# Fitting a nanobody to an HD domain-containing protein

How does a binder grip a surface where oily side chains lie among charged ones? Covering hydrocarbon is favorable, but a charge stripped of water needs a partner. This HD domain-containing protein poses that problem on a largely helical face, and our binder is a nanobody.

Target sequence: MSTNEVPRCGVDTVAEIARLFQLNGDSQYGGEDVSQLEHGLQAAWLAEQEEAGSELIAAALLHDIGHLLHHLPDDAPDNGIDDLHEQLAFEWLESRFPPEVLEPVRLHVQAKRYLCTAEDGYWESLSAPSKQSLELQGGPMSDQECEDYRANPHFKASLRLRRWDDLAKIDNLETPPIEHFLDYVQQVVVDCEPQS

Starting nanobody: QVQLVESGGGLVQPGGSLRLSCAASGFDIEKSVMSWVRQAPGEGFEWVSSIFRYGPRLDGDSAKGRFTTSRDDAKNTLYLQMSNLQPEDTGVYYCATGLFWLDLGGDGSWGQGTQVTVSS

This is the structural model for those sequences.
Amino acid sequence: MSTNEVPRCGVDTVAEIARLFQLNGDSQYGGEDVSQLEHGLQAAWLAEQEEAGSELIAAALLHDIGHLLHHLPDDAPDNGIDDLHEQLAFEWLESRFPPEVLEPVRLHVQAKRYLCTAEDGYWESLSAPSKQSLELQGGPMSDQECEDYRANPHFKASLRLRRWDDLAKIDNLETPPIEHFLDYVQQVVVDCEPQS
Amino acid sequence: QVQLVESGGGLVQPGGSLRLSCAASGFDIEKSVMSWVRQAPGEGFEWVSSIFRYGPRLDGDSAKGRFTTSRDDAKNTLYLQMSNLQPEDTGVYYCATGLFWLDLGGDGSWGQGTQVTVSS
Repeated sequence: MSTNEVPRCGVDTVAEIARLFQLNGDSQYGGEDVSQLEHGLQAAWLAEQEEAGSELIAAALLHDIGHLLHHLPDDAPDNGIDDLHEQLAFEWLESRFPPEVLEPVRLHVQAKRYLCTAEDGYWESLSAPSKQSLELQGGPMSDQECEDYRANPHFKASLRLRRWDDLAKIDNLETPPIEHFLDYVQQVVVDCEPQS
Repeated sequence: QVQLVESGGGLVQPGGSLRLSCAASGFDIEKSVMSWVRQAPGEGFEWVSSIFRYGPRLDGDSAKGRFTTSRDDAKNTLYLQMSNLQPEDTGVYYCATGLFWLDLGGDGSWGQGTQVTVSS
């Protein structure tokens, strides 16, 4: 850019998302029978089924985008990778989306800790890797942490996202293709204003 | 405005069957995600199953193979057909709109529940 920088445009962000899923979305989601792409599509579809609005549908599609951002060496320690994936996702989303997308994504990580305290049986239902990851994140929430979390303006949205995330491992579920959900992303991306 | 009224609960022996109904008013059940949720005595809420707009059904682990969720759009009524009931299925069964069946103060509407008791 010799004289002017081209402003970042929402169409460029949508295309970047499509490319990330195309290149990296076929990897397995955790130990489950779905791919990363399938997991994201199912979460977005669940949000759409509940008429959650464009911000939460986009948040659901994108909540695990950190797994598609390959910034780590191949030999990175497994236990540290989930925290780094979450941080990468937050950094990527913060520059591209408003708080109504970012904050549910940021907080849905904490929602797991909340549910371990607030919902009987939730901790016991977690797999051993999930329990280990949760302990690294700070363990089940204290009563004070639960009060603080419930007071957050995005509490309800983040808990909804946690539930869709937990459900989005459905074998053989047909969803619309990613292009369907990218229309919601286009509606909420931080964009350069069109010249009038 | 929105009302959900569950019925069909009762006392059954292990291995028995029940059909629960949820009569809905104030909205069209066919255009909504509908769920069954249960609460055993002294326990939290457990998601049982959902039926989605445009047809697919998603069942929780406890429901798979034994319970069938369906709806009759003409009667605006959701059903839960339960078979091979066991004592651990004892609890209050609720129908709800949406997938939010936790103590969040209700993004969706709930019914009053119907008691199912499985005992010899």

Numbering is sequential along each chain, and CDR1 to CDR3 are the nanobody's binding loops. Every structure and effect here is computed, with no experiment to confirm it. Each mutant alters the nanobody and is compared with the baseline, the best design so far.

## Phenylalanine 52 to methionine, phenylalanine 100 to arginine

Problem: Can flexible chains replace rings in CDR2 and CDR3?

Solution: The mutant ranks worse and is dropped. Phe52 lay against target Trp45, Leu46 and Gln49, while Phe100 had no steady partner. The new complex cannot be placed reliably, so contacts offer no explanation.

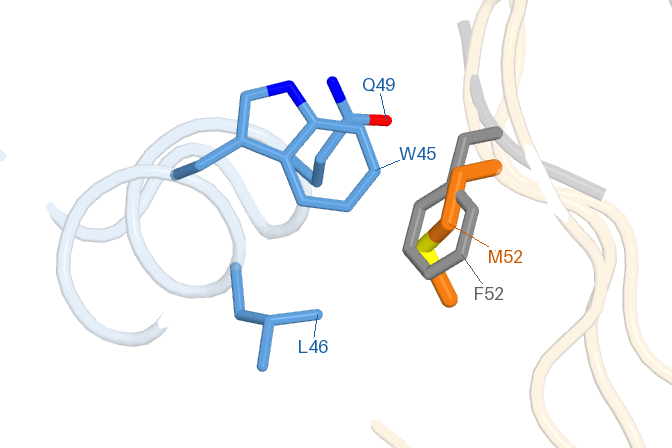
Phenylalanine 52 to methionine near target Trp45, Leu46 and Gln49, with old side chains gray, new ones orange and target residues blue. Dashes in these pictures mark polar contacts in a single prediction; the description keeps to bonds found in a majority of the models.

## Phenylalanine 100 to arginine, leucine 104 to isoleucine

Problem: How does CDR3 take a positive charge and a shifted branch?

Solution: The predicted effect is strongly negative, so the baseline stays. Leu104 covered target Leu159, but the mutant's position is uncertain, and neither change can be singled out.

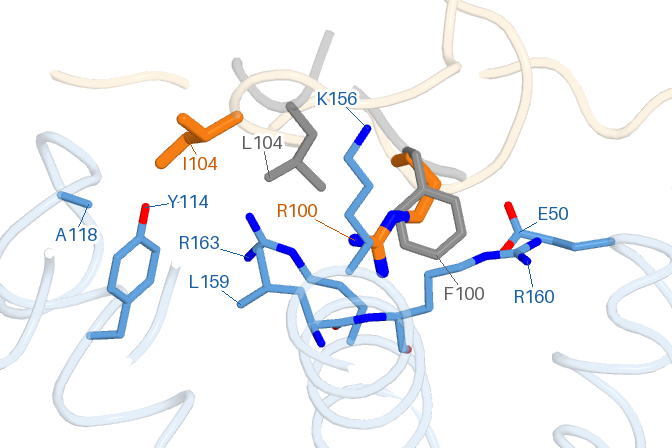
Phenylalanine 100 to arginine and leucine 104 to isoleucine near target Glu50, Leu159 and Arg160.

## Valine 33 to serine, leucine 102 to glutamate

Problem: What if CDR1 and CDR3 each become more polar?

Solution: This mutant ranks far worse and is discarded. Val33 touched target Gln49, and Leu102 had no consistent contact. Lost hydrocarbon may matter, but no dependable model shows it.

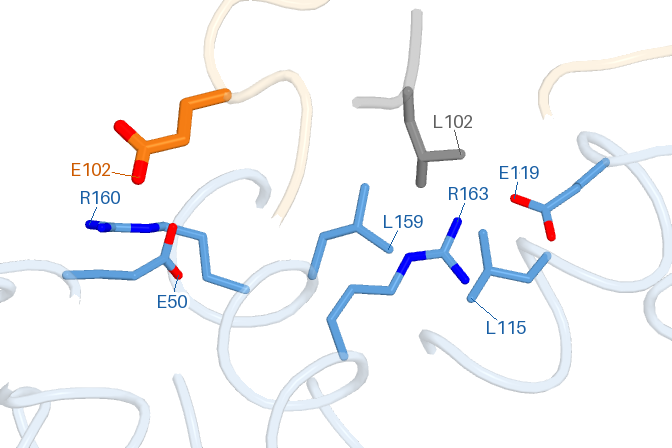
Leucine 102 to glutamate, overlaid on the earlier pose near target Leu115, Glu119 and Arg163.

## Leucine 99 to valine

Problem: Does one carbon matter in CDR3?

Solution: The change is predicted to be strongly deleterious and is rejected. Leu99 packed against target Glu50 and Leu167, its backbone hydrogen-bonding to Glu50. Valine yields no trustworthy arrangement; perhaps its shorter, beta-branched side chain fits poorly.

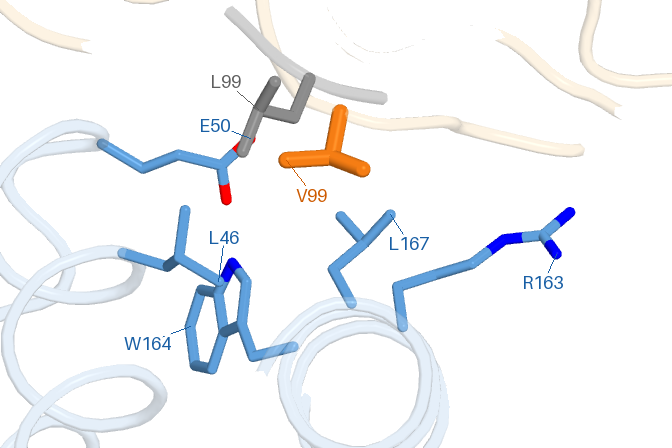
Leucine 99 to valine near target Leu46, Glu50 and Leu167.

## Leucine 104 to isoleucine, glycine 105 to aspartate

Problem: What do an isomer and an acid do side by side in CDR3?

Solution: The mutant ranks better and becomes the baseline. Ile104 keeps target Leu159 and adds Phe155. Where glycine had no regular partner, Asp105 forms a salt bridge with target Lys156. Either the broader oily contact or the charge pairing could help.

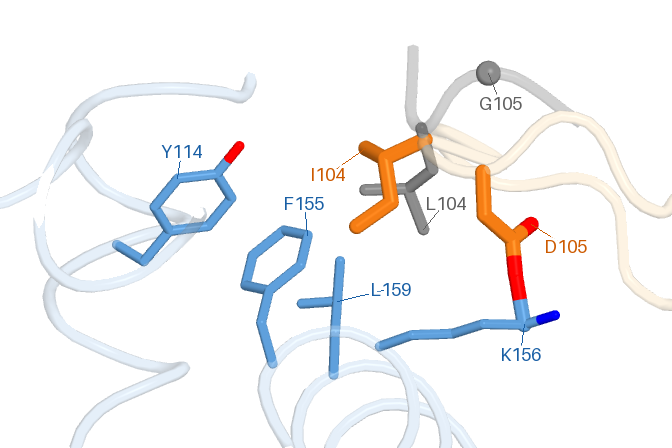
Leucine 104 to isoleucine and glycine 105 to aspartate near target Phe155, Lys156 and Leu159.

## Phenylalanine 52 to isoleucine, leucine 99 to tyrosine

Problem: Can CDR2 give up a ring while CDR3 gains one?

Solution: The predicted effect is negative, and neither change stays. Tyr99 retains target Glu50 and adds Trp164 and Leu167. However, Ile52 keeps only target Trp45, and binder Arg53 loses its backbone hydrogen bond and packing with target Gln49. The CDR2 losses may outweigh the gains.

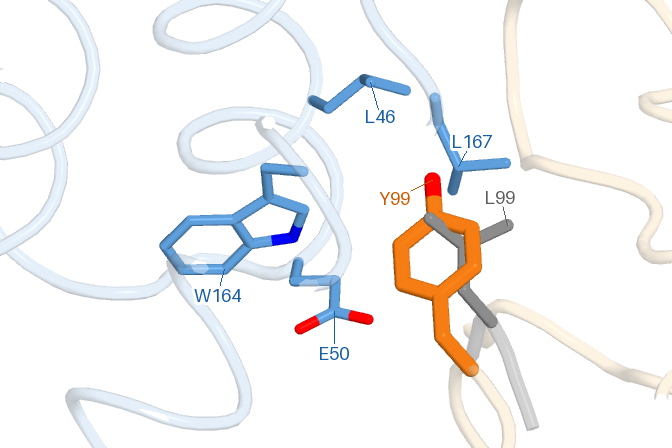
Leucine 99 to tyrosine near target Glu50, Trp164 and Leu167.

## Arginine 53 to threonine, proline 56 to tyrosine

Problem: How does CDR2 respond to less charge and an aromatic ring?

Solution: The mutant ranks far worse and is set aside. Arg53 hydrogen-bonded to target Gln49 and paired with Glu51, while Pro56 met target Trp45 and Leu173. Threonine cannot form that salt bridge, a plausible cost, though the mutant's placement is unresolved.

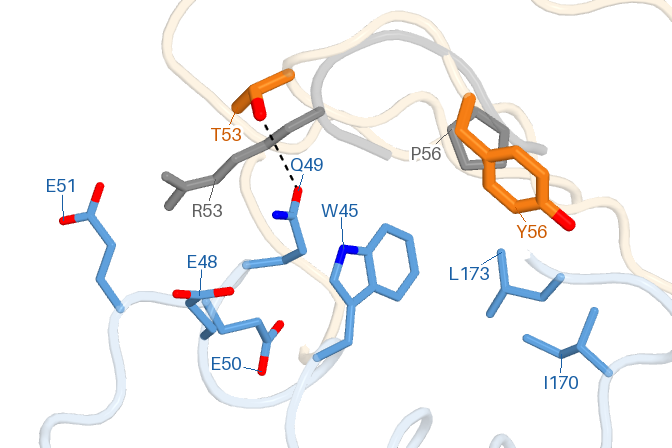
Arginine 53 to threonine and proline 56 to tyrosine near target Trp45, Gln49 and Glu51.

## Tryptophan 101 to tyrosine

Problem: Does ring size matter at this CDR3 position?

Solution: The change is predicted to be neutral, so tryptophan remains. Trp101 touches target Arg163 and Leu167, and tyrosine keeps only Arg163. Apparently either ring can lie against arginine, and the leucine contact adds little.

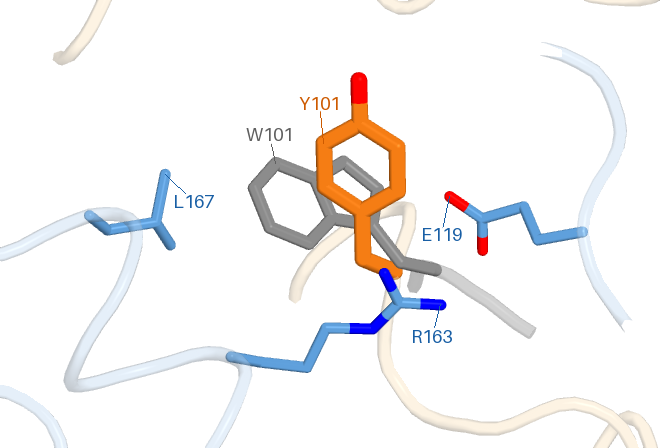
Tryptophan 101 to tyrosine near target Arg163 and Leu167.

## Tyrosine 54 to aspartate, leucine 58 to isoleucine

Problem: What do a small acid and an isomer bring to CDR2?

Solution: The pair is predicted to be beneficial and joins the baseline. Tyr54 had no stable contact, whereas Asp54 hydrogen-bonds to target Gln49, whose amide suits a carboxylate. Ile58 keeps target Ile170 but releases Leu167. The new bond is a plausible cause, though not tested alone.

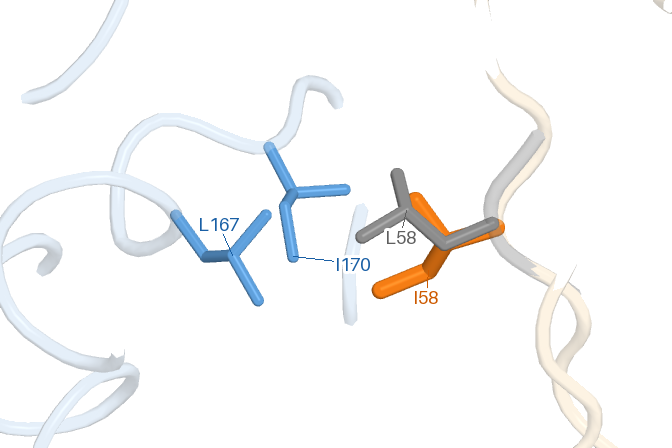
Leucine 58 to isoleucine near target Leu167 and Ile170.

## Phenylalanine 52 to tyrosine, proline 56 to arginine

Problem: How does CDR2 handle an added hydroxyl and a long cation?

Solution: The mutant ranks far worse and is dropped. Tyr52 still meets target Trp45, Leu46 and Gln49. Arg56 keeps target Trp45 and adds a hydrogen bond to the Glu174 backbone. These contacts do not explain the decline; removing water from the new polar groups may be costly.

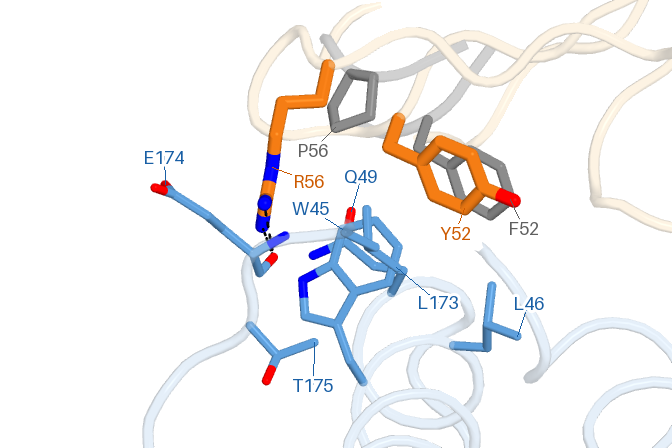
Phenylalanine 52 to tyrosine and proline 56 to arginine near target Trp45, Gln49 and Glu174.

## Phenylalanine 52 to methionine, phenylalanine 100 to arginine

Problem: How does our first pair fare on the present baseline?

Solution: Now the predicted effect is positive, and both changes are kept. Met52 preserves the ring's contacts with target Trp45, Leu46 and Gln49. Unlike the unengaged phenylalanine, Arg100 pairs with target Glu50, despite the like charge of nearby Arg160. Perhaps the intervening changes steady the complex enough for this pair to help.

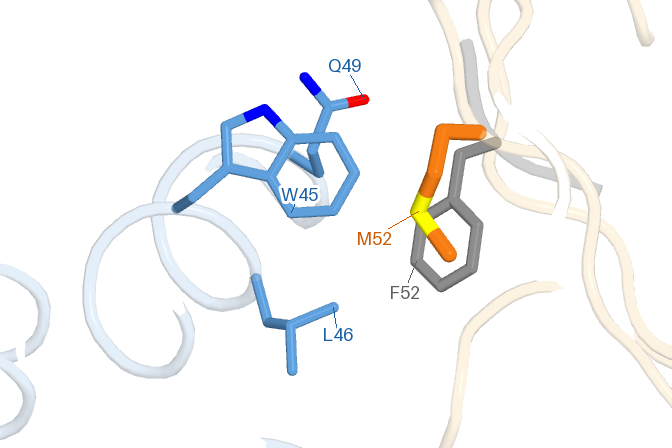
Phenylalanine 52 to methionine near target Trp45, Leu46 and Gln49.

## Leucine 99 to histidine, tryptophan 101 to aspartate

Problem: Can polar side chains replace two hydrophobic ones in CDR3?

Solution: The pair is predicted to be strongly deleterious and is rejected. Leu99 engaged target Leu46, Glu50 and Leu167, but His99 only grazes Glu50. Asp101 gains a salt bridge with target Arg163, yet loses Leu167 and approaches negative Glu119. Binder Arg100 also nears target Arg163. Lost packing and repulsion probably outweigh the bridge.

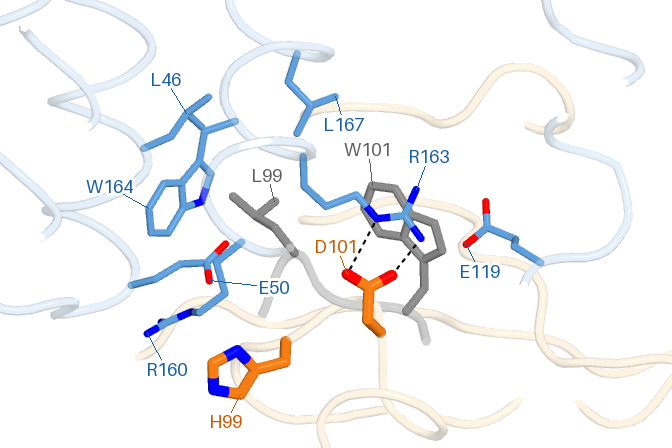
Leucine 99 to histidine and tryptophan 101 to aspartate near target Glu50, Glu119 and Arg163.

## Leucine 102 to arginine, aspartate 105 to glycine

Problem: What happens as CDR3 becomes more positive?

Solution: The mutant ranks about the same, and the baseline stands. Contacts fade between position 102 and target Glu119, and between position 105 and target Lys156. Binder Met52 loses target Leu46, while the Leu99 backbone gains a hydrogen bond to target Arg163. These shifts may offset one another.

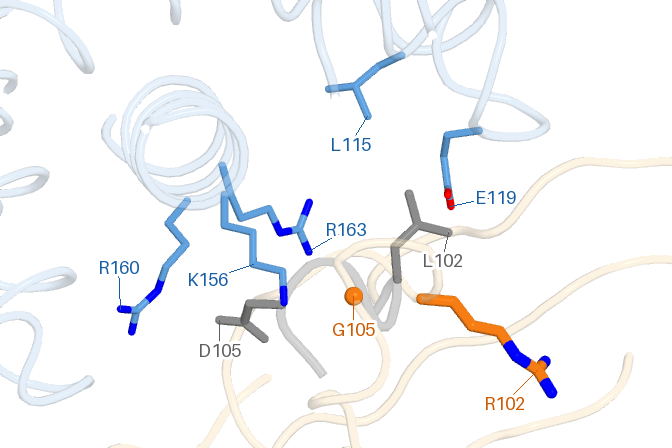
Leucine 102 to arginine and aspartate 105 to glycine near target Glu119 and Lys156.

## Proline 56 to threonine

Problem: What follows from removing proline's backbone constraint in CDR2?

Solution: The mutant ranks better and becomes the baseline. Both residues touch target Trp45, so the gains appear elsewhere. The binder's Asp54 and Leu99 backbones gain hydrogen bonds to target Gln49 and Arg163, respectively, and Asp105 again bridges to target Lys156. A freer loop may let the nanobody settle better.

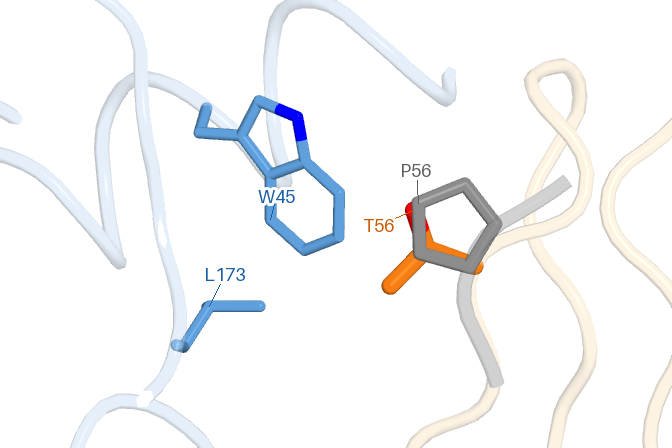
Proline 56 to threonine near target Trp45 and Leu173.

## Aspartate 54 to isoleucine, leucine 99 to proline

Problem: Can CDR2 lose an acid while CDR3 stiffens?

Solution: The predicted effect is strongly negative, and both changes are discarded. Asp54 bonded to target Gln49, and the Leu99 backbone to target Glu50 and Arg163. Isoleucine lacks a polar side chain and proline a backbone NH, so lost hydrogen bonds are plausible, but no reliable complex emerges.

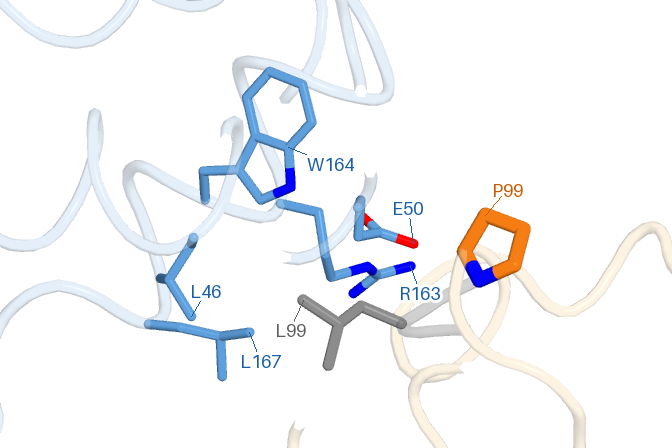
Leucine 99 to proline, overlaid on the earlier pose near target Glu50, Arg163 and Leu167.

## The resulting design

The best design carries Met52, Asp54, Thr56, Ile58, Arg100, Ile104 and Asp105. It ranks far better than the start, with a confidently modelled interface.

Final nanobody: QVQLVESGGGLVQPGGSLRLSCAASGFDIEKSVMSWVRQAPGEGFEWVSSIMRDGTRIDGDSAKGRFTTSRDDAKNTLYLQMSNLQPEDTGVYYCATGLRWLDIDGDGSWGQGTQVTVSS

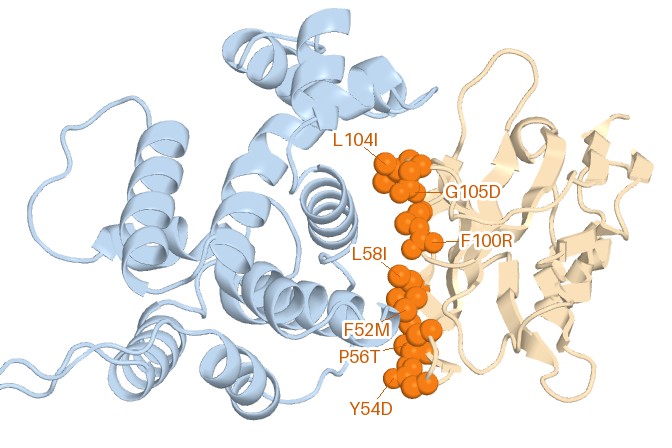
The whole complex, with the target pale blue, the nanobody pale orange and changed side chains as orange spheres.

## What this target wants

The predictions favor hydrophobic packing flanked by matched polar groups. Leucine at binder position 99 appears central, covering target Leu46 and Leu167 while its backbone bonds to Glu50 and Arg163. Every mutant replacing it ranks worse, though only valine is tested alone.

In CDR2, they favor methionine or phenylalanine at 52 and threonine at 56 against target Trp45, arginine at 53 for Glu51, aspartate at 54 for Gln49, and isoleucine at 58 for Ile170. In CDR3, they favor an aromatic ring at 101 on target Arg163 and isoleucine at 104 on Phe155 and Leu159. Aspartate at 105 complements target Lys156 but may be dispensable. Arginine at 100 seems to depend on context, and its salt bridge is absent from the final model.

The predictions argue against shortening Leu99, placing tyrosine at 52 together with arginine at 56, and trading hydrophobic packing for a charge that has both an attractive and a repulsive neighbor.